Designing a minibinder for a bacterial amidase

The surface this binder covers on its target, a bacterial N-acetylmuramoyl-L-alanine amidase, is built around a helix that carries both charged and hydrophobic side chains. Beside it lie a few strand residues and a loop bearing an arginine and two phenylalanines. The structures and binding effects described here may be plausible, but all are computed and none is measured.

Target sequence: MIPKRETTERVVVHFTGNGEEDMDSIRAEHEARGLPEVGFHFFIDAEGKLFMGRHQSRVGAHHPEFDAISIGVCVIGDRFFLNEEQELAMILLMDKLRADYPQAEKVNYVYRQPTG

Starting binder sequence: MRRYIARLRRIVSLGTLSDEVKREVIKRAEALFSKAKDERERREIYADLLFARIEARNDESLLEAIDKLAQ

Computed backbone of the complex, before any changes:
């Protein structure tokens, strides 16, 4: 159903910015919008735990410009106020993704917009 | 500054960076923190160093990213 990506050229890391969103609210938002499953491939929650979302081989629904060529990571937190557990989770995940997708040379960091 | 350096040592110890590069990263980080005027600037410097580590592919790419922070 959801197509596979033909290339993975970047990772897009999205921060929720405030503490109002969590994985459950984001999944519910995406389901309510008619997405077949959550649009992010990975989540790092407020405690630094890593969760899978959409299978990493599939086209995401997290960034209108880069969905077809990127891995989407959603971090429940603020870019400037990550705790040590989140930092470790990000490093380990990004090292893994770099090994899995050596063509993904670019990383974007964005704050998540509530509608997308 | 000591808290941020301790955290930085922890995150650069992950992966396969050489011991020489780890020490050089700490040295360059200390120089950046020495110029910080307040806690906000220290936090921003730390975040920049964290993301340089996250984006690093190897020893050379990490050092290049940190050099850009100093400019």
């Amino acid at each position: 159903m959801i197509p596979k990506r033909e290339t993975t050229e970047r990772v897009v890391v999205h921060f929720t910015g405030n503490g109002e969103e969590d994985m459950d609210s984001i999944r519910a938002e995406h389901e309510a919008r008619g997405l077949p499953e959550v649009g992010f491939h990975f989540f790092i929650d407020a405690e630094g735990k890593l969760f899978m979302g959409r299978h990493q081989s599939r086209v995401g629904a997290h960034h209108p410009e880069f969905d077809a060529i990127s891995i989407g990571v959603c971090v429940i937190g603020d870019r400037f106020f990550l705790n040590e557990e989140q930092e470790l989770a990000m490093i380990l995940l990004m090292d893994k993704l770099r090994a899995d997708y050596p063509q993904a040379e670019k990383v974007n960091y964005v704050y998540r917009q509530p509608t997308g | 500054m000591r808290r941020y350096i301790a955290r930085l040592r922890r995150i650069v110890s992950l992966g396969t960076l050489s011991d020489e590069v780890k020490r050089e990263v700490i040295k360059r980080a200390e120089a950046l923190f020495s110029k910080a005027k307040d806690e906000r600037e220290r936090r921003e410097i730390y975040a920049d160093l964290l993301f340089a580590r996250i984006e690093a592919r190897n020893d050379e790419s990490l050092l290049e990213a940190i050099d850009k922070l100093a400019q």

The 71-residue binder meets the target mainly through its first and third helices. In the first, R7 and R10 form salt bridges with target E87 and E84, respectively, while I11 and L14 rest against target I91. The third runs from target F80 and F81 across to Y109 and R98. Each trial makes one or more replacements in the running best, which at first is the starting binder.

Problem 1. What happens when A47G and E55V are made together in the binder's third helix?

Solution. The pair is a predicted loss and is dropped. Glycine gives up most of alanine's contact with target F80. Valine still lies against target V107 and Y109, but the hydrogen bonds from position 55 to Y109 and R98 disappear. Either replacement could be responsible.

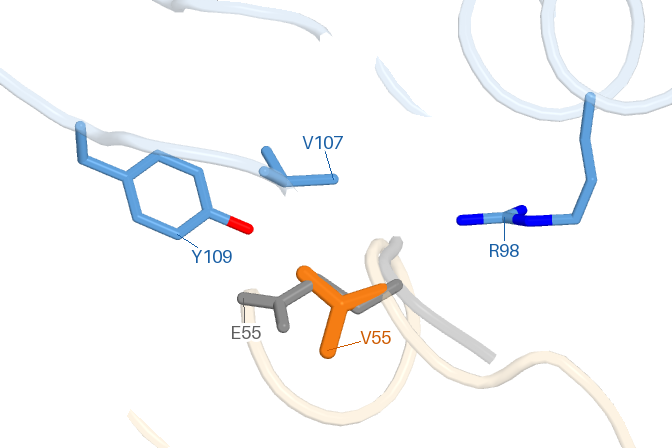
E55V is shown with target R98, V107 and Y109, with the old side chain in gray, the new one in orange and target residues in blue. Throughout, dashed lines are the polar contacts of just the one model drawn; the text counts only contacts that most of the models share.

Problem 2. Does removing a charge from the third helix with D48N matter?

Solution. The prediction hardly moves, so D48 stays. Neither side chain holds a steady contact with the target in this design, which may explain the indifference.

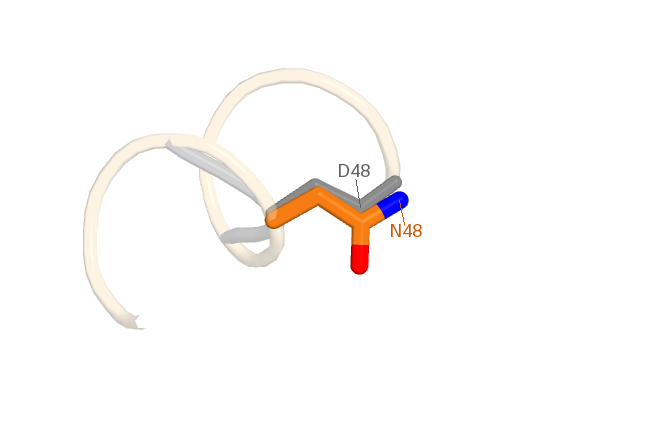
D48N is shown, with no target residue near enough to draw.

Problem 3. How does A56Q, in the loop after the third helix, fare?

Solution. It is computed to be neutral and is not kept. The backbone hydrogen bond to target R98 fades to a glancing contact, while binder I54 gains a contact with target I91, perhaps in compensation.

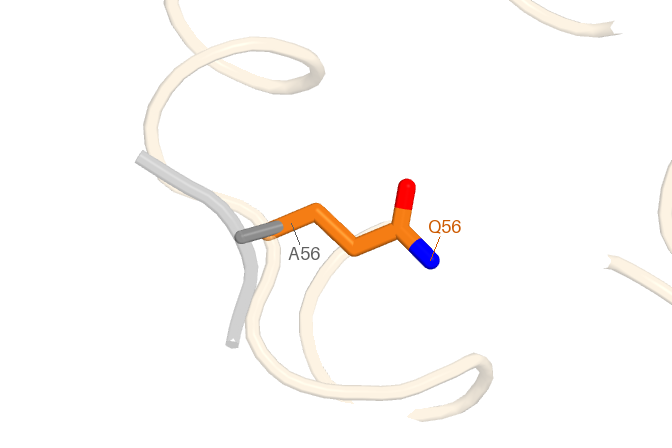
A56Q is shown, with no target residue within drawing range.

Problem 4. What comes of combining A6R in the first helix with F51M in the third?

Solution. The modelled interaction gets stronger, and both replacements enter the running best. R6 forms a salt bridge with target E84, which alanine cannot do. Methionine keeps the contacts with target R79 and Y109, though here not F15. Elsewhere, binder D48 pairs with target R79 and binder R43 reaches target F80, while binder R10 leaves target L88. This trial alone cannot divide the credit.

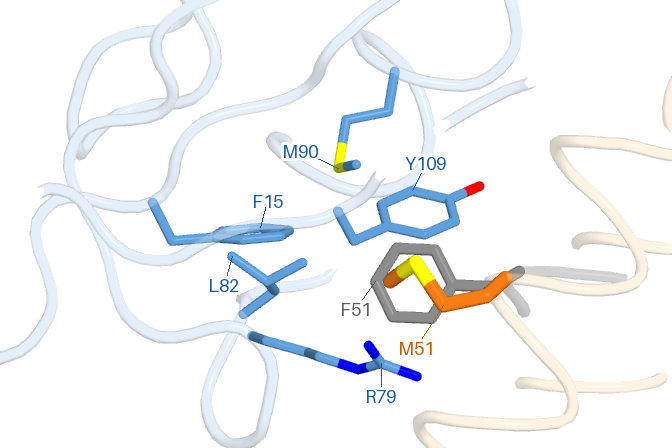
F51M is shown with target F15, R79, L82, M90 and Y109.

Problem 5. What does shortening a side chain at the end of the third helix with E55A do?

Solution. It brings a predicted gain and is carried forward. Alanine touches only target V107, giving up glutamate's packing and hydrogen bond with Y109. Holding a charge against this largely hydrophobic patch may cost more than the hydrogen bond repays.

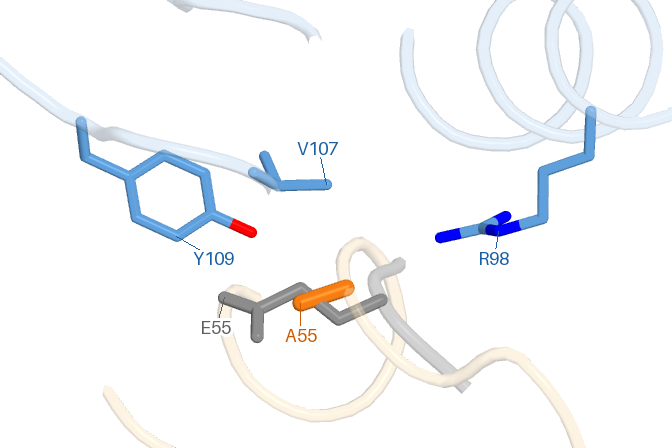
E55A is shown with target R98, V107 and Y109.

Problem 6. What if M51F now restores the aromatic ring in the third helix?

Solution. The calculation disfavors it, so M51 stays. Phenylalanine retains methionine's contacts in this design, with target F15 and Y109, and adds R79 and L82, but binder D48 loses its salt bridge to target R79. Flexible methionine may fill the site while leaving that arginine free to pair. More contacts need not mean a better fit.

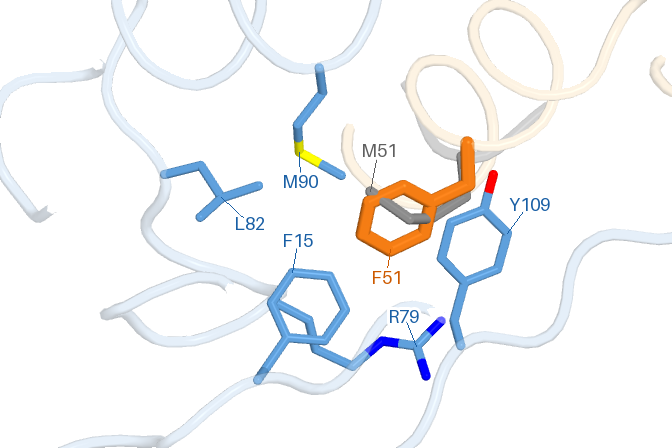
M51F is shown with target F15, R79, L82, M90 and Y109.

Problem 7. How do two tyrosines fare, R10Y in the first helix and I54Y in the third?

Solution. The result is a large predicted loss, and neither is kept. Y10 forfeits the salt bridge with target E84. Y54 still touches target M90 but exchanges M94 for I91. Binder R7 also loses its hydrogen bond to the backbone of target L82, and binder L14 leaves target L88, suggesting that the pair unsettles the first helix.

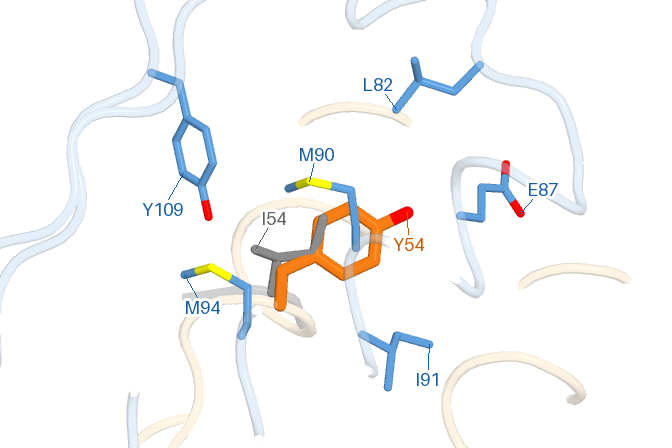
I54Y is shown with target residues including M90, I91 and M94.

Problem 8. What follows from G15P, in the loop after the first helix, together with Y46F in the third?

Solution. The pair is expected to hurt and is set aside. Phenylalanine still leans on target E87 but lacks the hydroxyl that hydrogen-bonds to it. Binder position 15 makes no lasting contact either way, although proline could strain the loop, so the cause remains open.

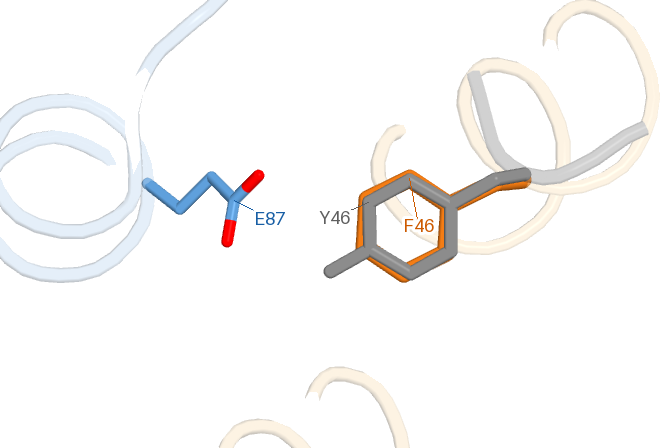
Y46F is shown with target E87.

Problem 9. What does D48N do when tried on the present running best?

Solution. Again there is no clear predicted change, and D48 remains. This time a salt bridge with target R79 is lost, as asparagine only grazes it, while binder M51 gains contact with that arginine. The bridge appears dispensable, so its loss is probably not the whole explanation for trial 6.

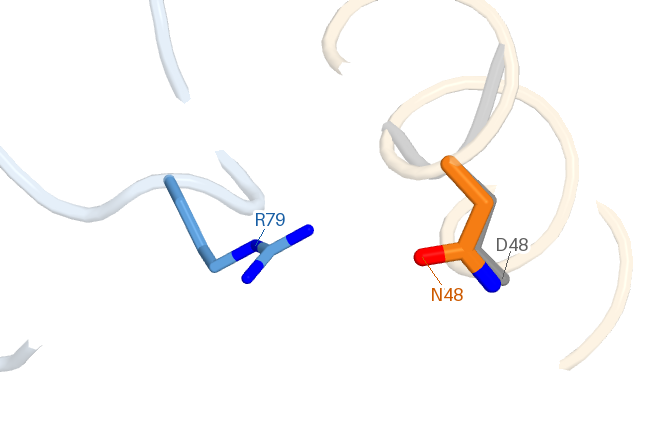
D48N is shown with target R79.

Problem 10. How does a longer, uncharged side chain, A55Q, do at the end of the third helix?

Solution. It is computed to be unfavorable, and alanine stays. Glutamine keeps the contact with target V107 and adds packing against Y109 and a backbone hydrogen bond to R98, so the contacts do not readily explain the loss. Since alanine also outdoes glutamate, size or polarity may matter here beyond charge alone.

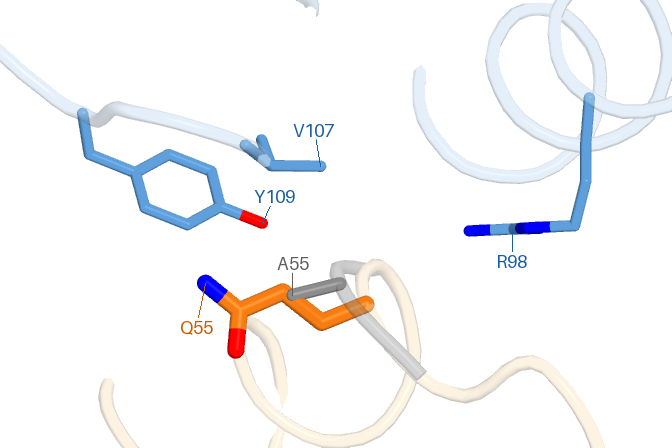
A55Q is shown with target R98, V107 and Y109.

Problem 11. What is the effect of I54E, one position earlier?

Solution. The modelled interaction gets much weaker, and I54 is retained. Isoleucine sits against target M90 and M94, with its backbone hydrogen-bonded to R98. The variant cannot be placed reliably on the target, plausibly because burying a carboxylate between methionines is costly.

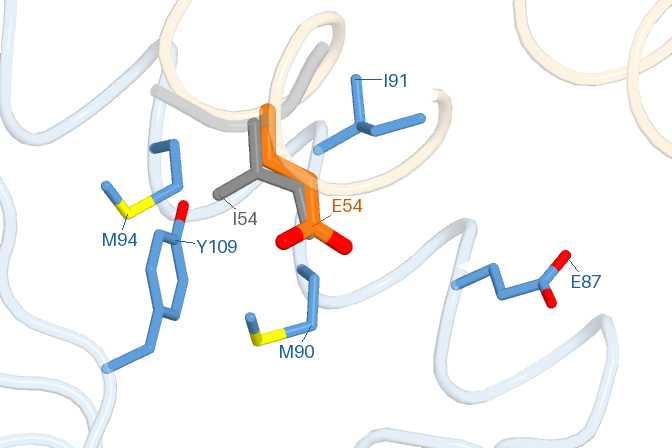
I54E is shown with target E87, M90, I91, M94 and Y109.

Problem 12. What do the loop replacements G15L and A56Q do together?

Solution. They are disfavored by the calculation and discarded. Position 15 still has no stable target contact, and Q56 keeps the backbone hydrogen bond to target R98. Packing shifts elsewhere: binder L50 and I54 reach target I91, while contacts with target L88 and M90 are lost. A56Q alone is neutral in trial 3, which casts suspicion on G15L, though the background differs.

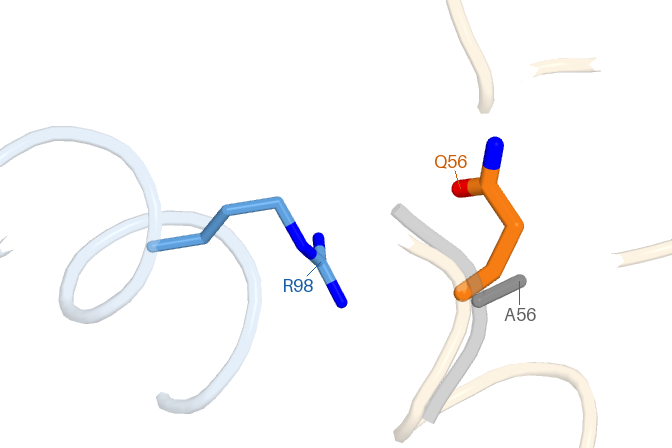
A56Q is shown with target R98.

Problem 13. How does the design respond to R7Q in the first helix plus L50W in the third?

Solution. The predicted loss is large, and the running best stands. R7 normally pairs with target E87, lies against E84 and hydrogen-bonds to the backbone of L82, while L50 also rests on target E87. The variant has no dependable bound arrangement. The missing charge, the bulk of tryptophan or both could be the cause.

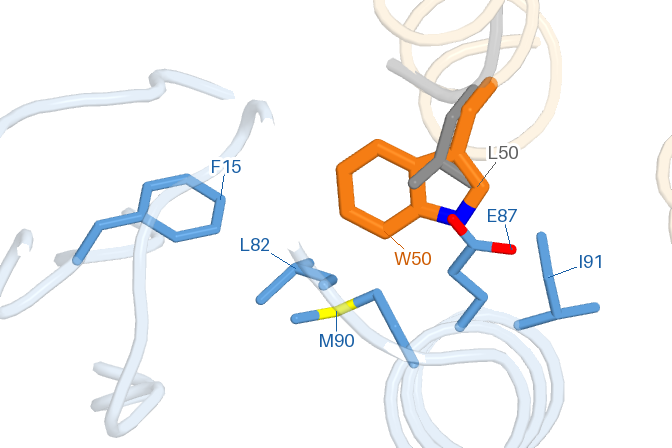
L50W is shown with target F15, L82, E87, M90 and I91.

Problem 14. What about L17F, in the loop after the first helix, with A47S in the third?

Solution. This pair is favored by the calculation and joins the running best. Serine preserves the contact with target F80 and adds hydrogen bonds to the backbone and side chain of target R79. Position 17 has no steady contact before or after. The new bonds are an appealing explanation, but an indirect effect of F17 is possible.

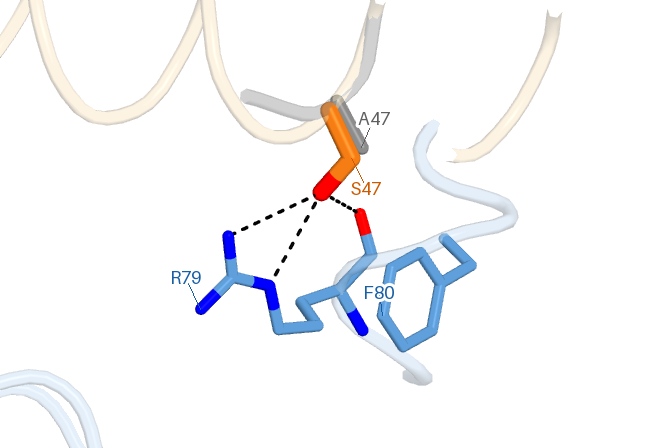
A47S is shown with target R79 and F80.

Problem 15. What does R10S alone do in the first helix?

Solution. It is expected to hurt badly, so R10 stays. Serine cannot reproduce the salt bridge with target E84, and the binder's placement becomes uncertain. Binder R6 pairs with the same glutamate but apparently cannot stand in. Losing R10 may therefore account for much of trial 7 too.

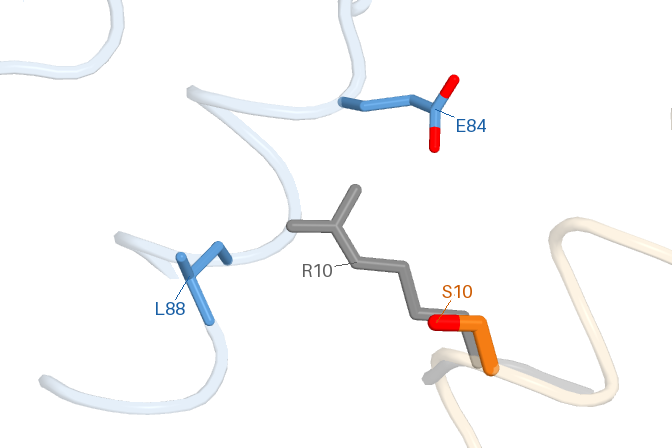
R10S is overlaid on the earlier design's pose, with target E84 and L88.

Problem 16. Does L14V, at the end of the first helix, make a difference?

Solution. Predicted binding is about the same, and leucine is kept. Both side chains touch target I91, so a smaller hydrophobic residue seems sufficient.

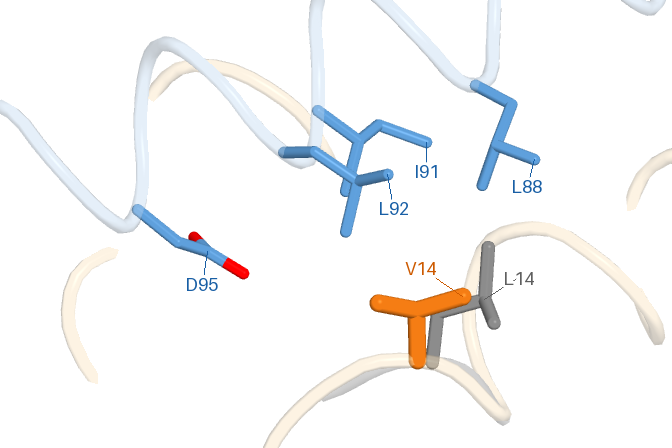
L14V is shown with target L88, I91, L92 and D95.

Problem 17. What does reversing a charge in the fourth helix with E64R do?

Solution. The calculation is indifferent, and E64 remains. Neither residue engages the target steadily, consistent with a position outside the interface.

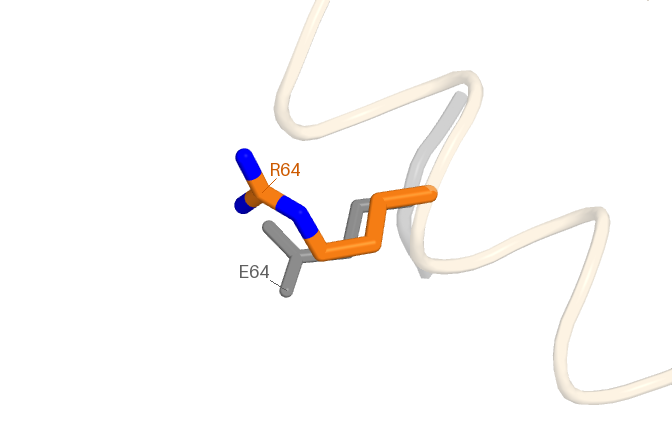
E64R is shown, with no target residue close enough to include.

Problem 18. What results from R43K in the third helix and R57Y in the loop beyond it?

Solution. The modelled interaction gets weaker, so both arginines stay. Lysine holds on to target F81 but loses F80, perhaps because it lacks arginine's flat guanidinium group, which suits aromatic rings. Tyrosine keeps the contacts with target R98 and E105 and adds a hydrogen bond to E105. Neither replacement is tested alone.

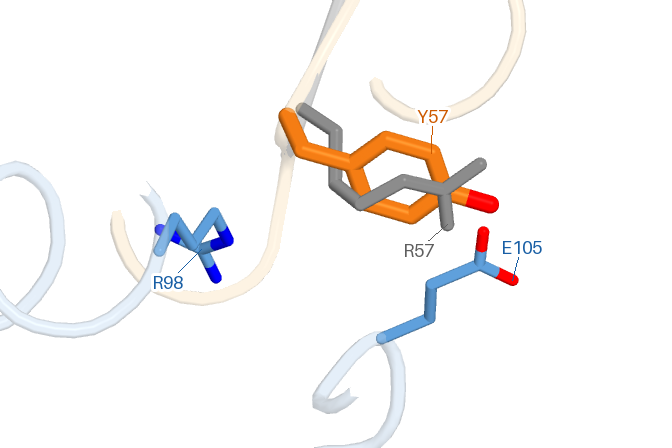
R57Y is shown with target R98 and E105.

Problem 19. What happens when S47A and I54G trim two side chains in the third helix?

Solution. The pair is computed to be roughly neutral and is not adopted. The hydrogen bonds to target R79 vanish, as does the packing of position 54 against target M90 and M94. However, binder L50 now reaches target M90 and I91, and binder R53 pairs with target D95, which may compensate. Position 54 seems to tolerate losing its side chain better than gaining a negative charge.

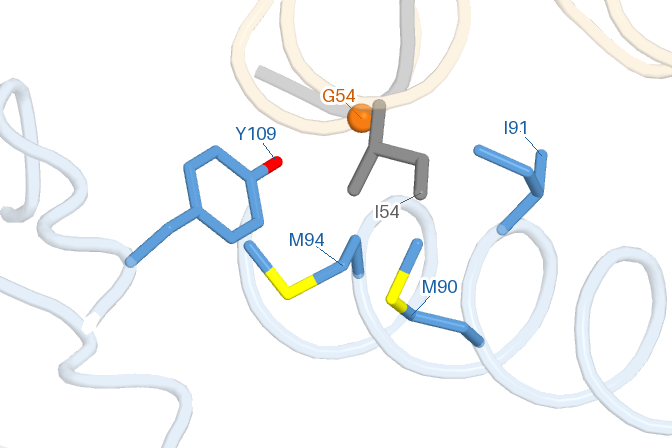
I54G is shown with target M90, I91, M94 and Y109.

The overall best design comes from trial 14 and carries A6R, L17F, A47S, F51M and E55A. It shows a large predicted gain over the start, and its interface is modelled with confidence.

Final binder sequence: MRRYIRRLRRIVSLGTFSDEVKREVIKRAEALFSKAKDERERREIYSDLLMARIAARNDESLLEAIDKLAQ

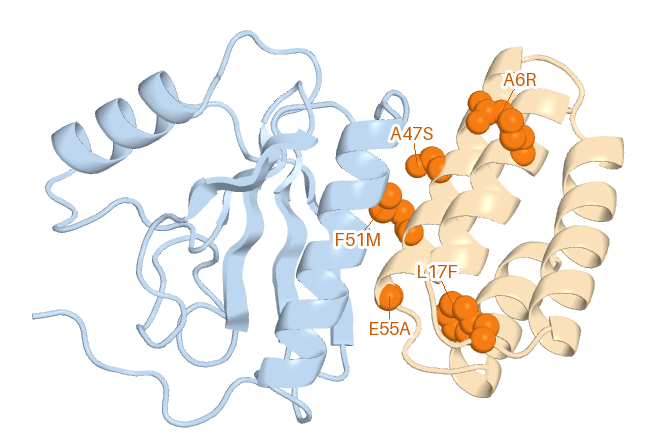
The final complex is shown with the target in pale blue, the binder in pale orange and side chains that differ from the start as orange spheres.

Against this target, the predictions favor arginines on the binder's first helix facing target E84 and E87. The evidence is clearest for R10, since R6 and R7 are tested only in paired replacements. Hydrophobic residues at binder positions 11, 14, 50 and 54 cover the target helix, with some latitude in size at 14 and apparently at 54. Toward the target's strands, methionine is favored over phenylalanine at binder position 51, and alanine over glutamate or glutamine at 55. Paired trials more tentatively support the binder's Y46 hydroxyl at target E87, its S47 at target R79 and its R43 beside target F80 and F81.

The predictions argue against removing binder R10, placing a negative charge at 54 or putting a long polar side chain at 55. Less certainly, they discourage bulky aromatics at 50 and 54 and replacing the binder's loop glycine at 15.